Ranking antibody variants against NrdH-redoxin

The target is NrdH-redoxin from Actinomycetota, a small redox protein that supplies electrons to ribonucleotide reductase. Its modelled binding site covers a helix and the neighbouring loops, where nonpolar side chains lie among arginines. All structures and binding effects here are computed rather than measured, and may be mistaken.

Target sequence: MTTGNDDGVVVYWRPGCVFCAALLTRLRFTKLRYTKVNIWKDPEAAAYVRSVADGNETVPTVTVAGEAMVNPSRKRVLEAVATRAPHLLPE

Starting antibody Fv: VH: QITLKESGPTLVKPTQTLTLTCTFSGFSLSTDYLEVSWIRQPPGKALEWLASIDIDGPTYNNPSLKSRLTVTKDTSKNQVVLTMTNMDPVDTATYYCARYEFEPDTPGRMDIWGQGTLVTVSS VL: DIQMTQSPSSLSTSVGDRVTITCRASQDVDFLLAWYQQKPGKAPKLLIYAAKNLASGVASRFSGSGSGTDFTFTISSLQPEDVATYFCQQSFDGPITFGQGTKLEIK

Structure prediction before any mutation:
């Protein structure tokens, strides 16, 4: 899939998701630039998540420069950004 | 048996720099789901979050105050230090440090607080 | 910044009464809302997290509900030790922000 084929960070989430809330809360204070996508309001995004999460709509799912991570920690996301898209880190 | 305690001066003059130390025990900043946060409460007013710091190092400062705030840590001493420049009488408040937890099943909560220290800014 | 507005600002009621306090967010905060109790001269104590979950060691008479922008905190049967100020807090977006507080007294 090419949804995450740009050099950006995309966080796929849904309302009421506890793991989504935990990750998004920790990411917002890093000043990392990213886009949030609510899969309940975006059928194509939901389909993309199913394609990278073994047919499930498992969230949070994060892409960094086209590489998907299902339910990653903040640390894992930041490591991926440092490797593949370091320009998105603040300063 | 988790505790946090604030220490530092209780009276500062306008324009001076405030330095407060939070000393904690019963936990360490050894996991990526714990932070120490600084919060203040002016007399009779709402709580205001100031900043947080975790094991990974970058501090998270309230944008309305970010140029005035510096937070550092000394993990060997279980201490977090808040420095706030250019103090003004409106900064008079009780200053708290608290443990902030982001675990997936308990996001967005300050579960353990220090007793607080009143800092008065007066000429 | 997300503004949290509590209602009422103060409340005087009797032991045994049901107490209801509301908190309204200026923007959607999903379920990331906590309630704190603060007694005079003391630090806040966490009562409710994630809108509805009771914190460890907190009495079952306390409860919370709501999502999005409108949240409710309830004491099912007021006890004398519940005299305090109660604050809501959001942690969904922007700086962490607190409600202005609701002062609860027994008449």
């Amino acid at each position: 899939m090419t949804t995450g084929n740009d050099d950006g960070v995309v966080v796929y989430w849904r309302p009421g998701c506890v793991f989504c809330a935990a990750l998004l809360t920790r990411l917002r204070f890093t000043k990392l630039r990213y886009t949030k996508v609510n899969i309940w309001k975006d059928p194509e995004a939901a389909a993309y998540v199913r394609s990278v999460a073994d047919g499930n709509e498992t969230v949070p799912t994060v892409t960094v420069a086209g590489e998907a991570m299902v339910n990653p920690s903040r640390k894992r996301v930041l490591e991926a950004v440092a490797t593949r898209a370091p320009h998105l880190l603040p300063e | 048996q988790i505790t946090l305690k604030e220490s530092g001066p209780t009276l500062v003059k306008p324009t001076q720099t405030l330095t407060l130390t939070c000393t904690f025990s019963g936990f360490s900043l050894s996991t990526d789901y714990l932070e120490v946060s600084w919060i203040r409460q002016p007399p009779g007013k709402a709580l205001e979050w100031l900043a947080s710091i975790d094991i990974d190092g970058p501090t998270y400062n309230n944008p309305s105050l970010k140029s005035r705030l510096t937070v550092t840590k000394d993990t060997s001493k279980n201490q977090v230090v808040l420095t706030m420049t250019n103090m003004d009488p409106v900064d008079t408040a009780t200053y708290y440090c608290a443990r902030y937890e982001f675990e997936p099943d308990t996001p967005g909560r300050m579960d353990i607080w220090g007793q607080g220290t009143l800092v008065t800014v007066s000429s | 910044d997300i503004q949290m507005t509590q209602s009422p600002s103060s409340l005087s009621t009797s032991v045994g009464d049901r107490v209801t306090i509301t908190c309204r967010a200026s923007q959607d905060v999903d379920f990331l809302l906590a309630w704190y109790q603060q007694k005079p001269g003391k630090a806040p104590k966490l009562l409710i997290y994630a809108a509805k979950n009771l914190a460890s060691g907190v009495a079952s008479r306390f409860s919370g509900s709501g999502s999005g922008t409108d949240f409710t905190f309830t004491i099912s049967s007021l006890q004398p030790e519940d005299v305090a100020t109660y604050f809501c807090q959001q942690s969904f977006d922007g700086p962490i922000t607190f409600g202005q507080g609701t002062k609860l007294e027994i008449k």

Antibody residues carry H: for the heavy chain or L: for the light chain, and target residues have no prefix. Numbering is sequential along each chain. Each mutant is built on and compared with the template, the best design so far.

What does H:P58F + H:E103T do to the starting design? H:Pro58 in CDR-H2 has no lasting contact with the target, and H:Glu103 in CDR-H3 only grazes Ala22.

Prediction: This mutant is predicted to bind far more tightly and becomes the template. H:Phe58 rests against Phe29, Thr30, Arg74 and Leu78, while H:Thr103 makes no consistent contact. Nearby, H:Phe102 shifts from Arg26 to Ala21 and Ala22. The new ring plausibly covers exposed nonpolar surface, but the two mutations' contributions cannot be separated.

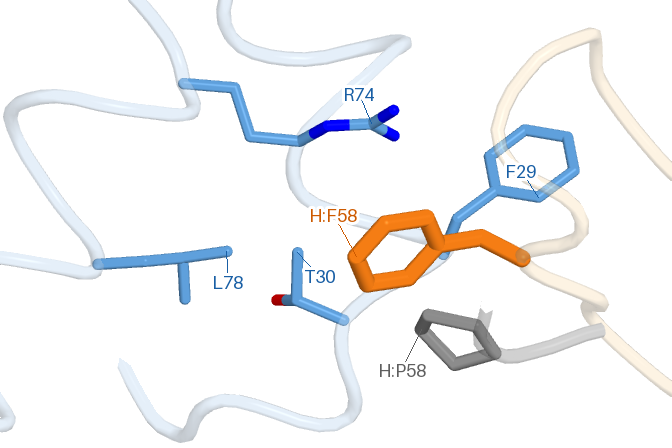
H:P58F with the old side chain in gray, the new one in orange, and target residues Phe29, Thr30, Arg74 and Leu78 in blue. Here and below, any dashes link polar atoms that lie close in one sampled model; a bond that most other predictions lack is treated as absent in the text.

How does H:F58L + H:Y60P fare? It replaces two CDR-H2 rings: H:Phe58, with the contacts just described, and H:Tyr60, which lies against Arg28 and Phe29.

Prediction: Expected affinity is about the same, and the template stays. H:Leu58 and H:Pro60 each touch only Phe29, suggesting that nonpolar cover for that ring matters more than the other contacts.

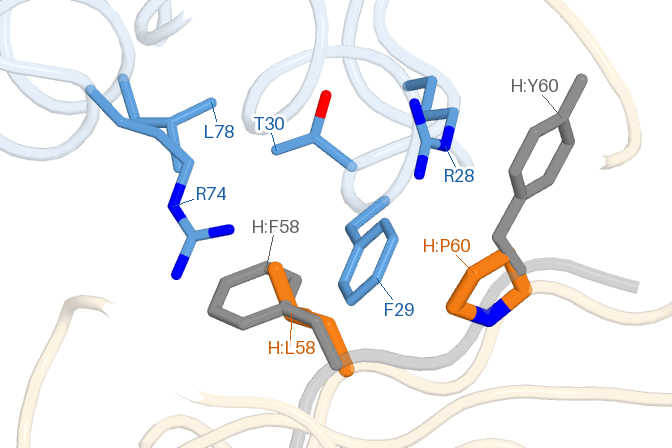
H:F58L + H:Y60P with target residues Arg28, Phe29, Thr30, Arg74 and Leu78.

H:Asp56 in CDR-H2 forms a salt bridge with Arg74. What follows from H:D56Y?

Prediction: The mutation is expected to reduce affinity greatly and is dropped. The mutant cannot be placed reliably on the target, so its contacts are unknown. Loss of the charge pair is a likely cause.

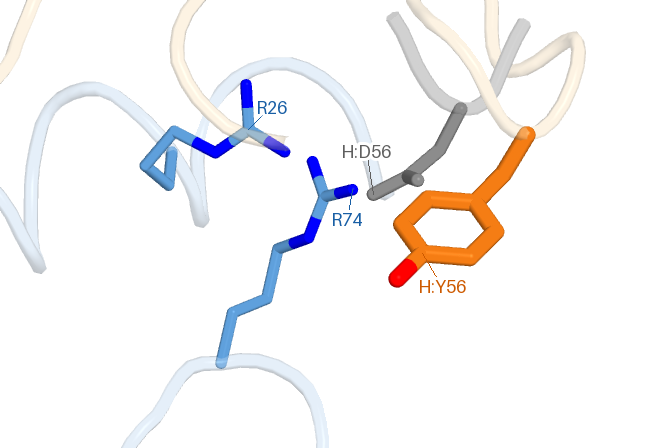
H:D56Y with target residues Arg26 and Arg74.

Its neighbour H:Ile55 makes no stable contact with the target. What is the effect of H:I55Y?

Prediction: This mutation is expected to help and joins the template. H:Tyr55 only brushes Arg26 and Arg74. Elsewhere, framework residue H:Pro63 meets Phe29 and H:Phe102 gains a backbone hydrogen bond to Arg26, while L:Ser91 loses one to Arg28. The benefit may be indirect, through how the loops settle.

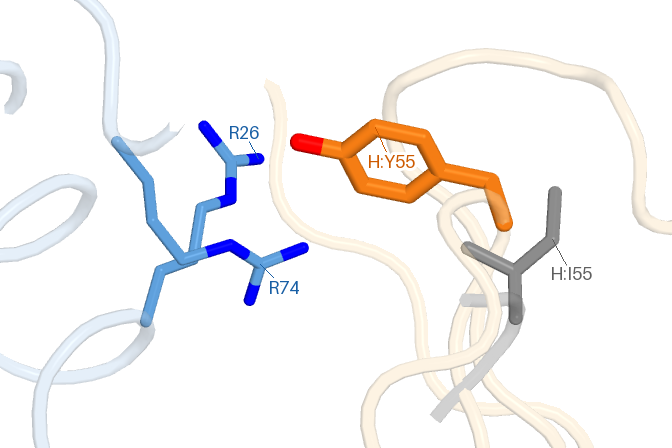
H:I55Y with target residues Arg26 and Arg74.

In this template, H:Phe58 leans on Thr30 and Arg74. How does H:F58E compare?

Prediction: The mutant is predicted to bind worse and is set aside. H:Glu58 touches Phe29 but forms no salt bridge with Arg74. A carboxylate probably suits this spot less well than phenylalanine or leucine, because it sheds water without gaining a partner.

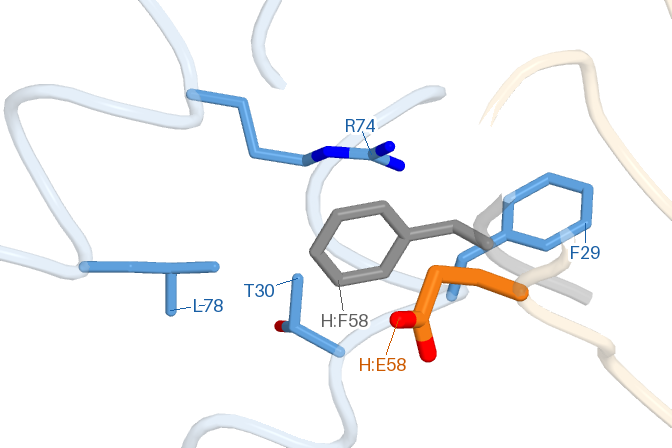
H:F58E with target residues Phe29, Thr30, Arg74 and Leu78.

What about H:Y60D, which replaces a tyrosine that contacts Phe29 and hydrogen-bonds to Arg74?

Prediction: It comes out behind in the prediction, so the tyrosine stays. H:Asp60 touches Arg28 and Phe29 and forms salt bridges with Arg28 and Lys31. These apparently do not repay the cost of putting a charge beside Phe29, where nonpolar proline is tolerated in the earlier pair.

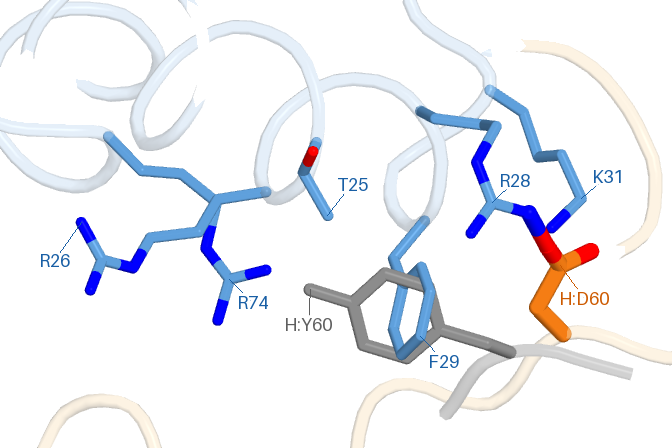
H:Y60D with target residues including Arg28, Phe29, Lys31 and Arg74.

L:Leu32 in CDR-L1 lightly touches Ala21 and Thr25. What does L:L32V do?

Prediction: Computed binding is essentially unchanged, and the template stands. L:Val32 just reaches Ala21, as fits a peripheral position. Around Phe29, H:Glu35, H:Ser52 and H:Asp54 replace H:Trp49 and H:Pro63, and H:Tyr60 loses its bond to Arg74. The same rearrangement appears in several lower-ranked mutants, so it is unlikely to explain their outcomes alone.

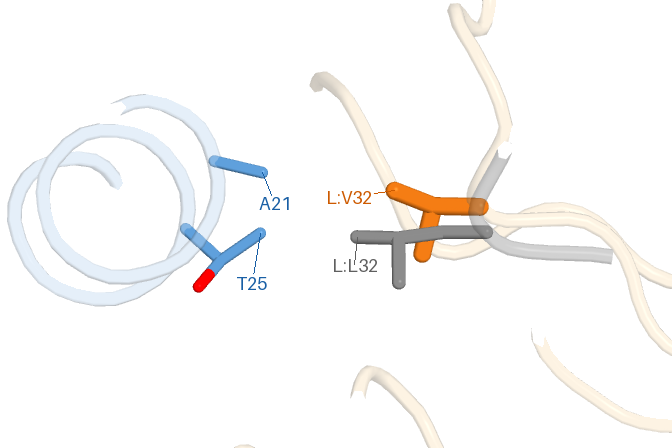
L:L32V with target residues Ala21 and Thr25.

In CDR-L3, L:Phe92 sits against Trp13 and Leu24, and L:Gly94 makes a backbone hydrogen bond to Arg28. How does L:F92E + L:G94E fare?

Prediction: The mutant is predicted to bind far more weakly and is discarded. No reliable bound structure emerges. Placing a charge on a nonpolar patch could be responsible, as could losing glycine's flexibility.

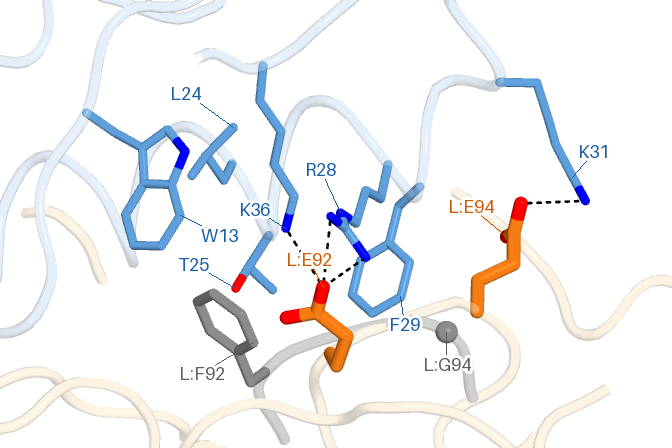
L:F92E + L:G94E with target residues including Trp13, Leu24, Arg28 and Phe29.

Between those positions, L:Asp93 skims Arg28. What happens when L:D93E lengthens it by one carbon?

Prediction: The change is expected to hurt and is not kept. L:Glu93 gains a salt bridge with Lys36, so the contacts do not readily explain the result.

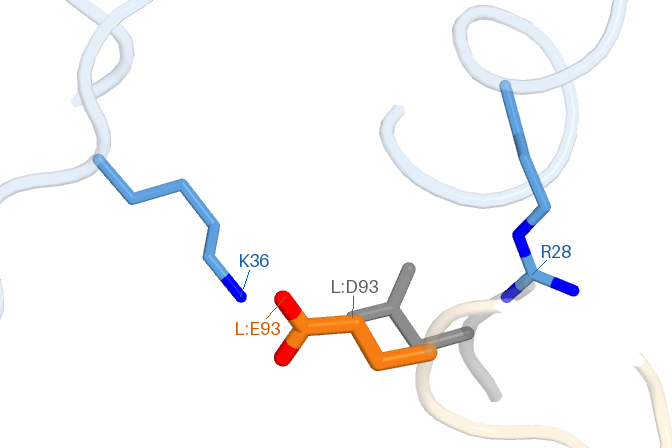
L:D93E with target residues Arg28 and Lys36.

What comes of H:Y33W + L:G94L? H:Tyr33 in CDR-H1 has marginal contact with Arg26, and L:Gly94 has its backbone bond to Arg28.

Prediction: This pair is expected to reduce affinity, leaving the template as it is. H:Trp33 lies against Ala22 and Arg26, while L:Leu94 meets Arg28 and Phe29 without the hydrogen bond. That bond may need a backbone shape that glycine favors, though either mutation could be at fault.

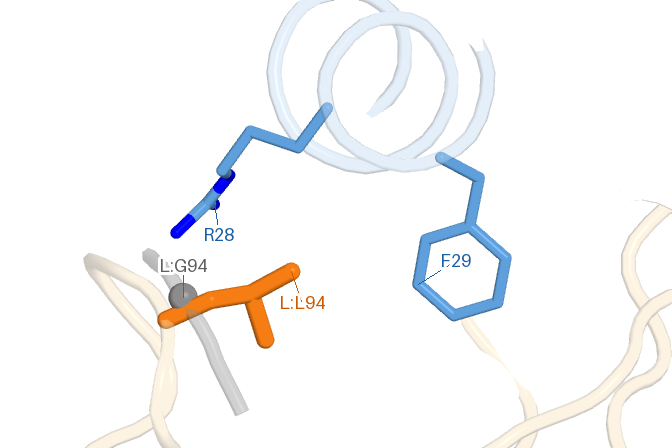
L:G94L with target residues Arg28 and Phe29.

How does H:F58E + L:S91Y compare? H:Phe58 contacts Thr30 and Arg74, while L:Ser91 in CDR-L3 grazes Thr25 and Arg28.

Prediction: It comes out far behind in the prediction and is dropped. H:Glu58 again touches Phe29, and L:Tyr91 makes the same faint contacts as serine. Since H:F58E alone costs less, the tyrosine probably adds a penalty, perhaps by crowding its loop.

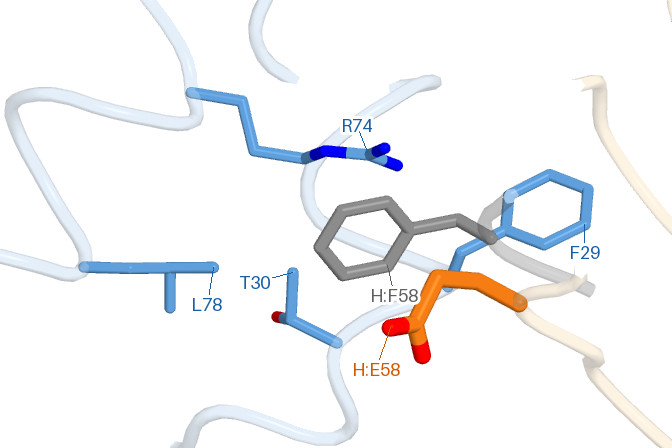
H:F58E with target residues Phe29, Thr30, Arg74 and Leu78.

And L:S91Y + L:D93W? Both original residues touch Arg28 lightly, and the serine also brushes Thr25.

Prediction: This mutant is predicted to bind much worse and is not carried forward. L:Tyr91 rests on Arg28 and makes a backbone hydrogen bond to it, while L:Trp93 reaches Tyr34 and Lys36. These added contacts do not account for the loss, though two large rings might strain CDR-L3.

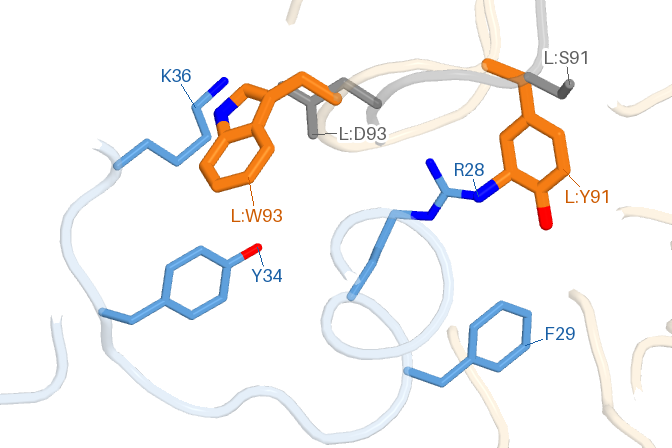
L:S91Y + L:D93W with target residues Arg28, Phe29, Tyr34 and Lys36.

What does H:D56I do, putting a branched nonpolar side chain where aspartate pairs with Arg74?

Prediction: It is expected to hurt severely, and the aspartate stays. H:Ile56 scarcely reaches Arg74, and L:Gly94 loses its bond to Arg28. With both tyrosine and isoleucine ranking far lower, the missing salt bridge is the simplest explanation.

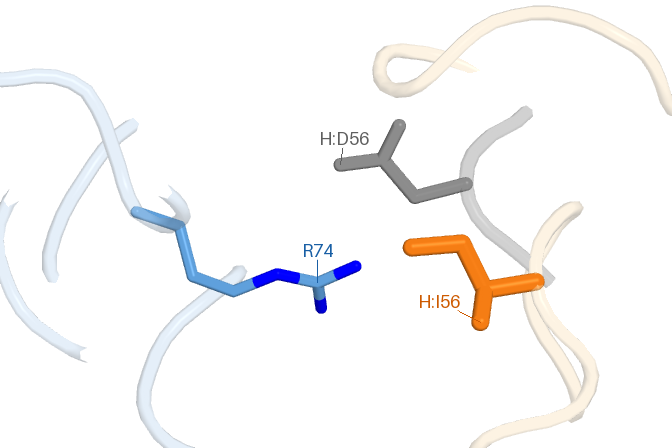
H:D56I with target residue Arg74.

How does H:Y60M + L:F92W fare? H:Tyr60 touches Phe29 and hydrogen-bonds to Arg74, while L:Phe92 lies on Trp13 and Leu24.

Prediction: The pair is expected to enhance affinity, and the mutant becomes the template. H:Met60 settles against Arg28 and Phe29, and L:Trp92 covers Ala21 as well as Trp13 and Leu24. Flexible methionine and the broader ring may each fit their nonpolar surroundings more closely, but neither is tested alone.

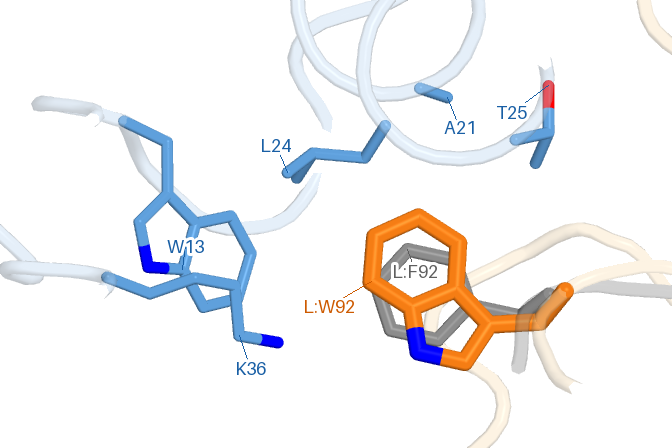
L:F92W with target residues including Trp13, Ala21 and Leu24.

H:Pro107 in CDR-H3 rests on Val18. What is the effect of H:P107I?

Prediction: The mutant comes out level in the prediction, so proline stays. H:Ile107 touches Val18 and Ala21, and H:Glu35 and H:Asp54 gain salt bridges with Arg26. However, H:Phe102 leaves Ala21 and Ala22 for Arg26, so gains and losses may cancel.

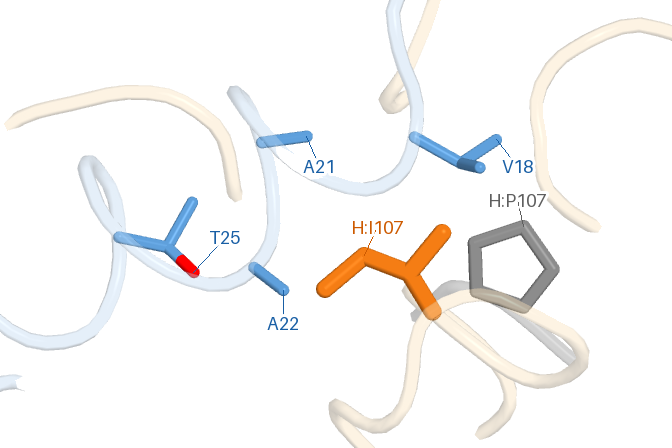
H:P107I with target residues Val18, Ala21, Ala22 and Thr25.

The best design of the series carries H:I55Y + H:P58F + H:Y60M + H:E103T + L:F92W. It is predicted to bind far better than the start, and its interface is modelled with confidence.

Final sequence: VH: QITLKESGPTLVKPTQTLTLTCTFSGFSLSTDYLEVSWIRQPPGKALEWLASIDYDGFTMNNPSLKSRLTVTKDTSKNQVVLTMTNMDPVDTATYYCARYEFTPDTPGRMDIWGQGTLVTVSS VL: DIQMTQSPSSLSTSVGDRVTITCRASQDVDFLLAWYQQKPGKAPKLLIYAAKNLASGVASRFSGSGSGTDFTFTISSLQPEDVATYFCQQSWDGPITFGQGTKLEIK

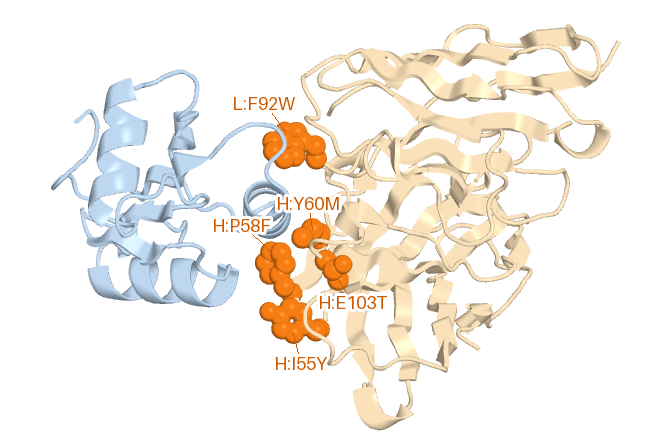
The final complex, with the target in pale blue, the antibody in pale orange and side chains that differ from the start as orange spheres.

Against this target, the predictions favor nonpolar cover for Phe29, supplied by H:Trp49, H:Phe58, H:Met60 and H:Pro63. They favor acidic partners for Arg74, namely H:Asp54 and H:Asp56, the latter costly to replace in both mutants tried. Between them, tyrosine is preferred to isoleucine at H:55. A large aromatic residue at L:92 suits Trp13, Ala21 and Leu24, and glycine at L:94 supplies a backbone bond to Arg28. H:Phe102, H:Pro104, H:Pro107, L:Asp30 and L:Phe31 complete the interface along the helix and the loop before it.

The predictions disfavor acids at H:58 and H:60, despite the nearby arginines, and a longer acid at L:93. Paired mutations also argue, less directly, against an acid at L:92 and larger side chains at L:91, L:93 and L:94. An extra salt bridge or wider contact is not enough by itself to improve predicted binding.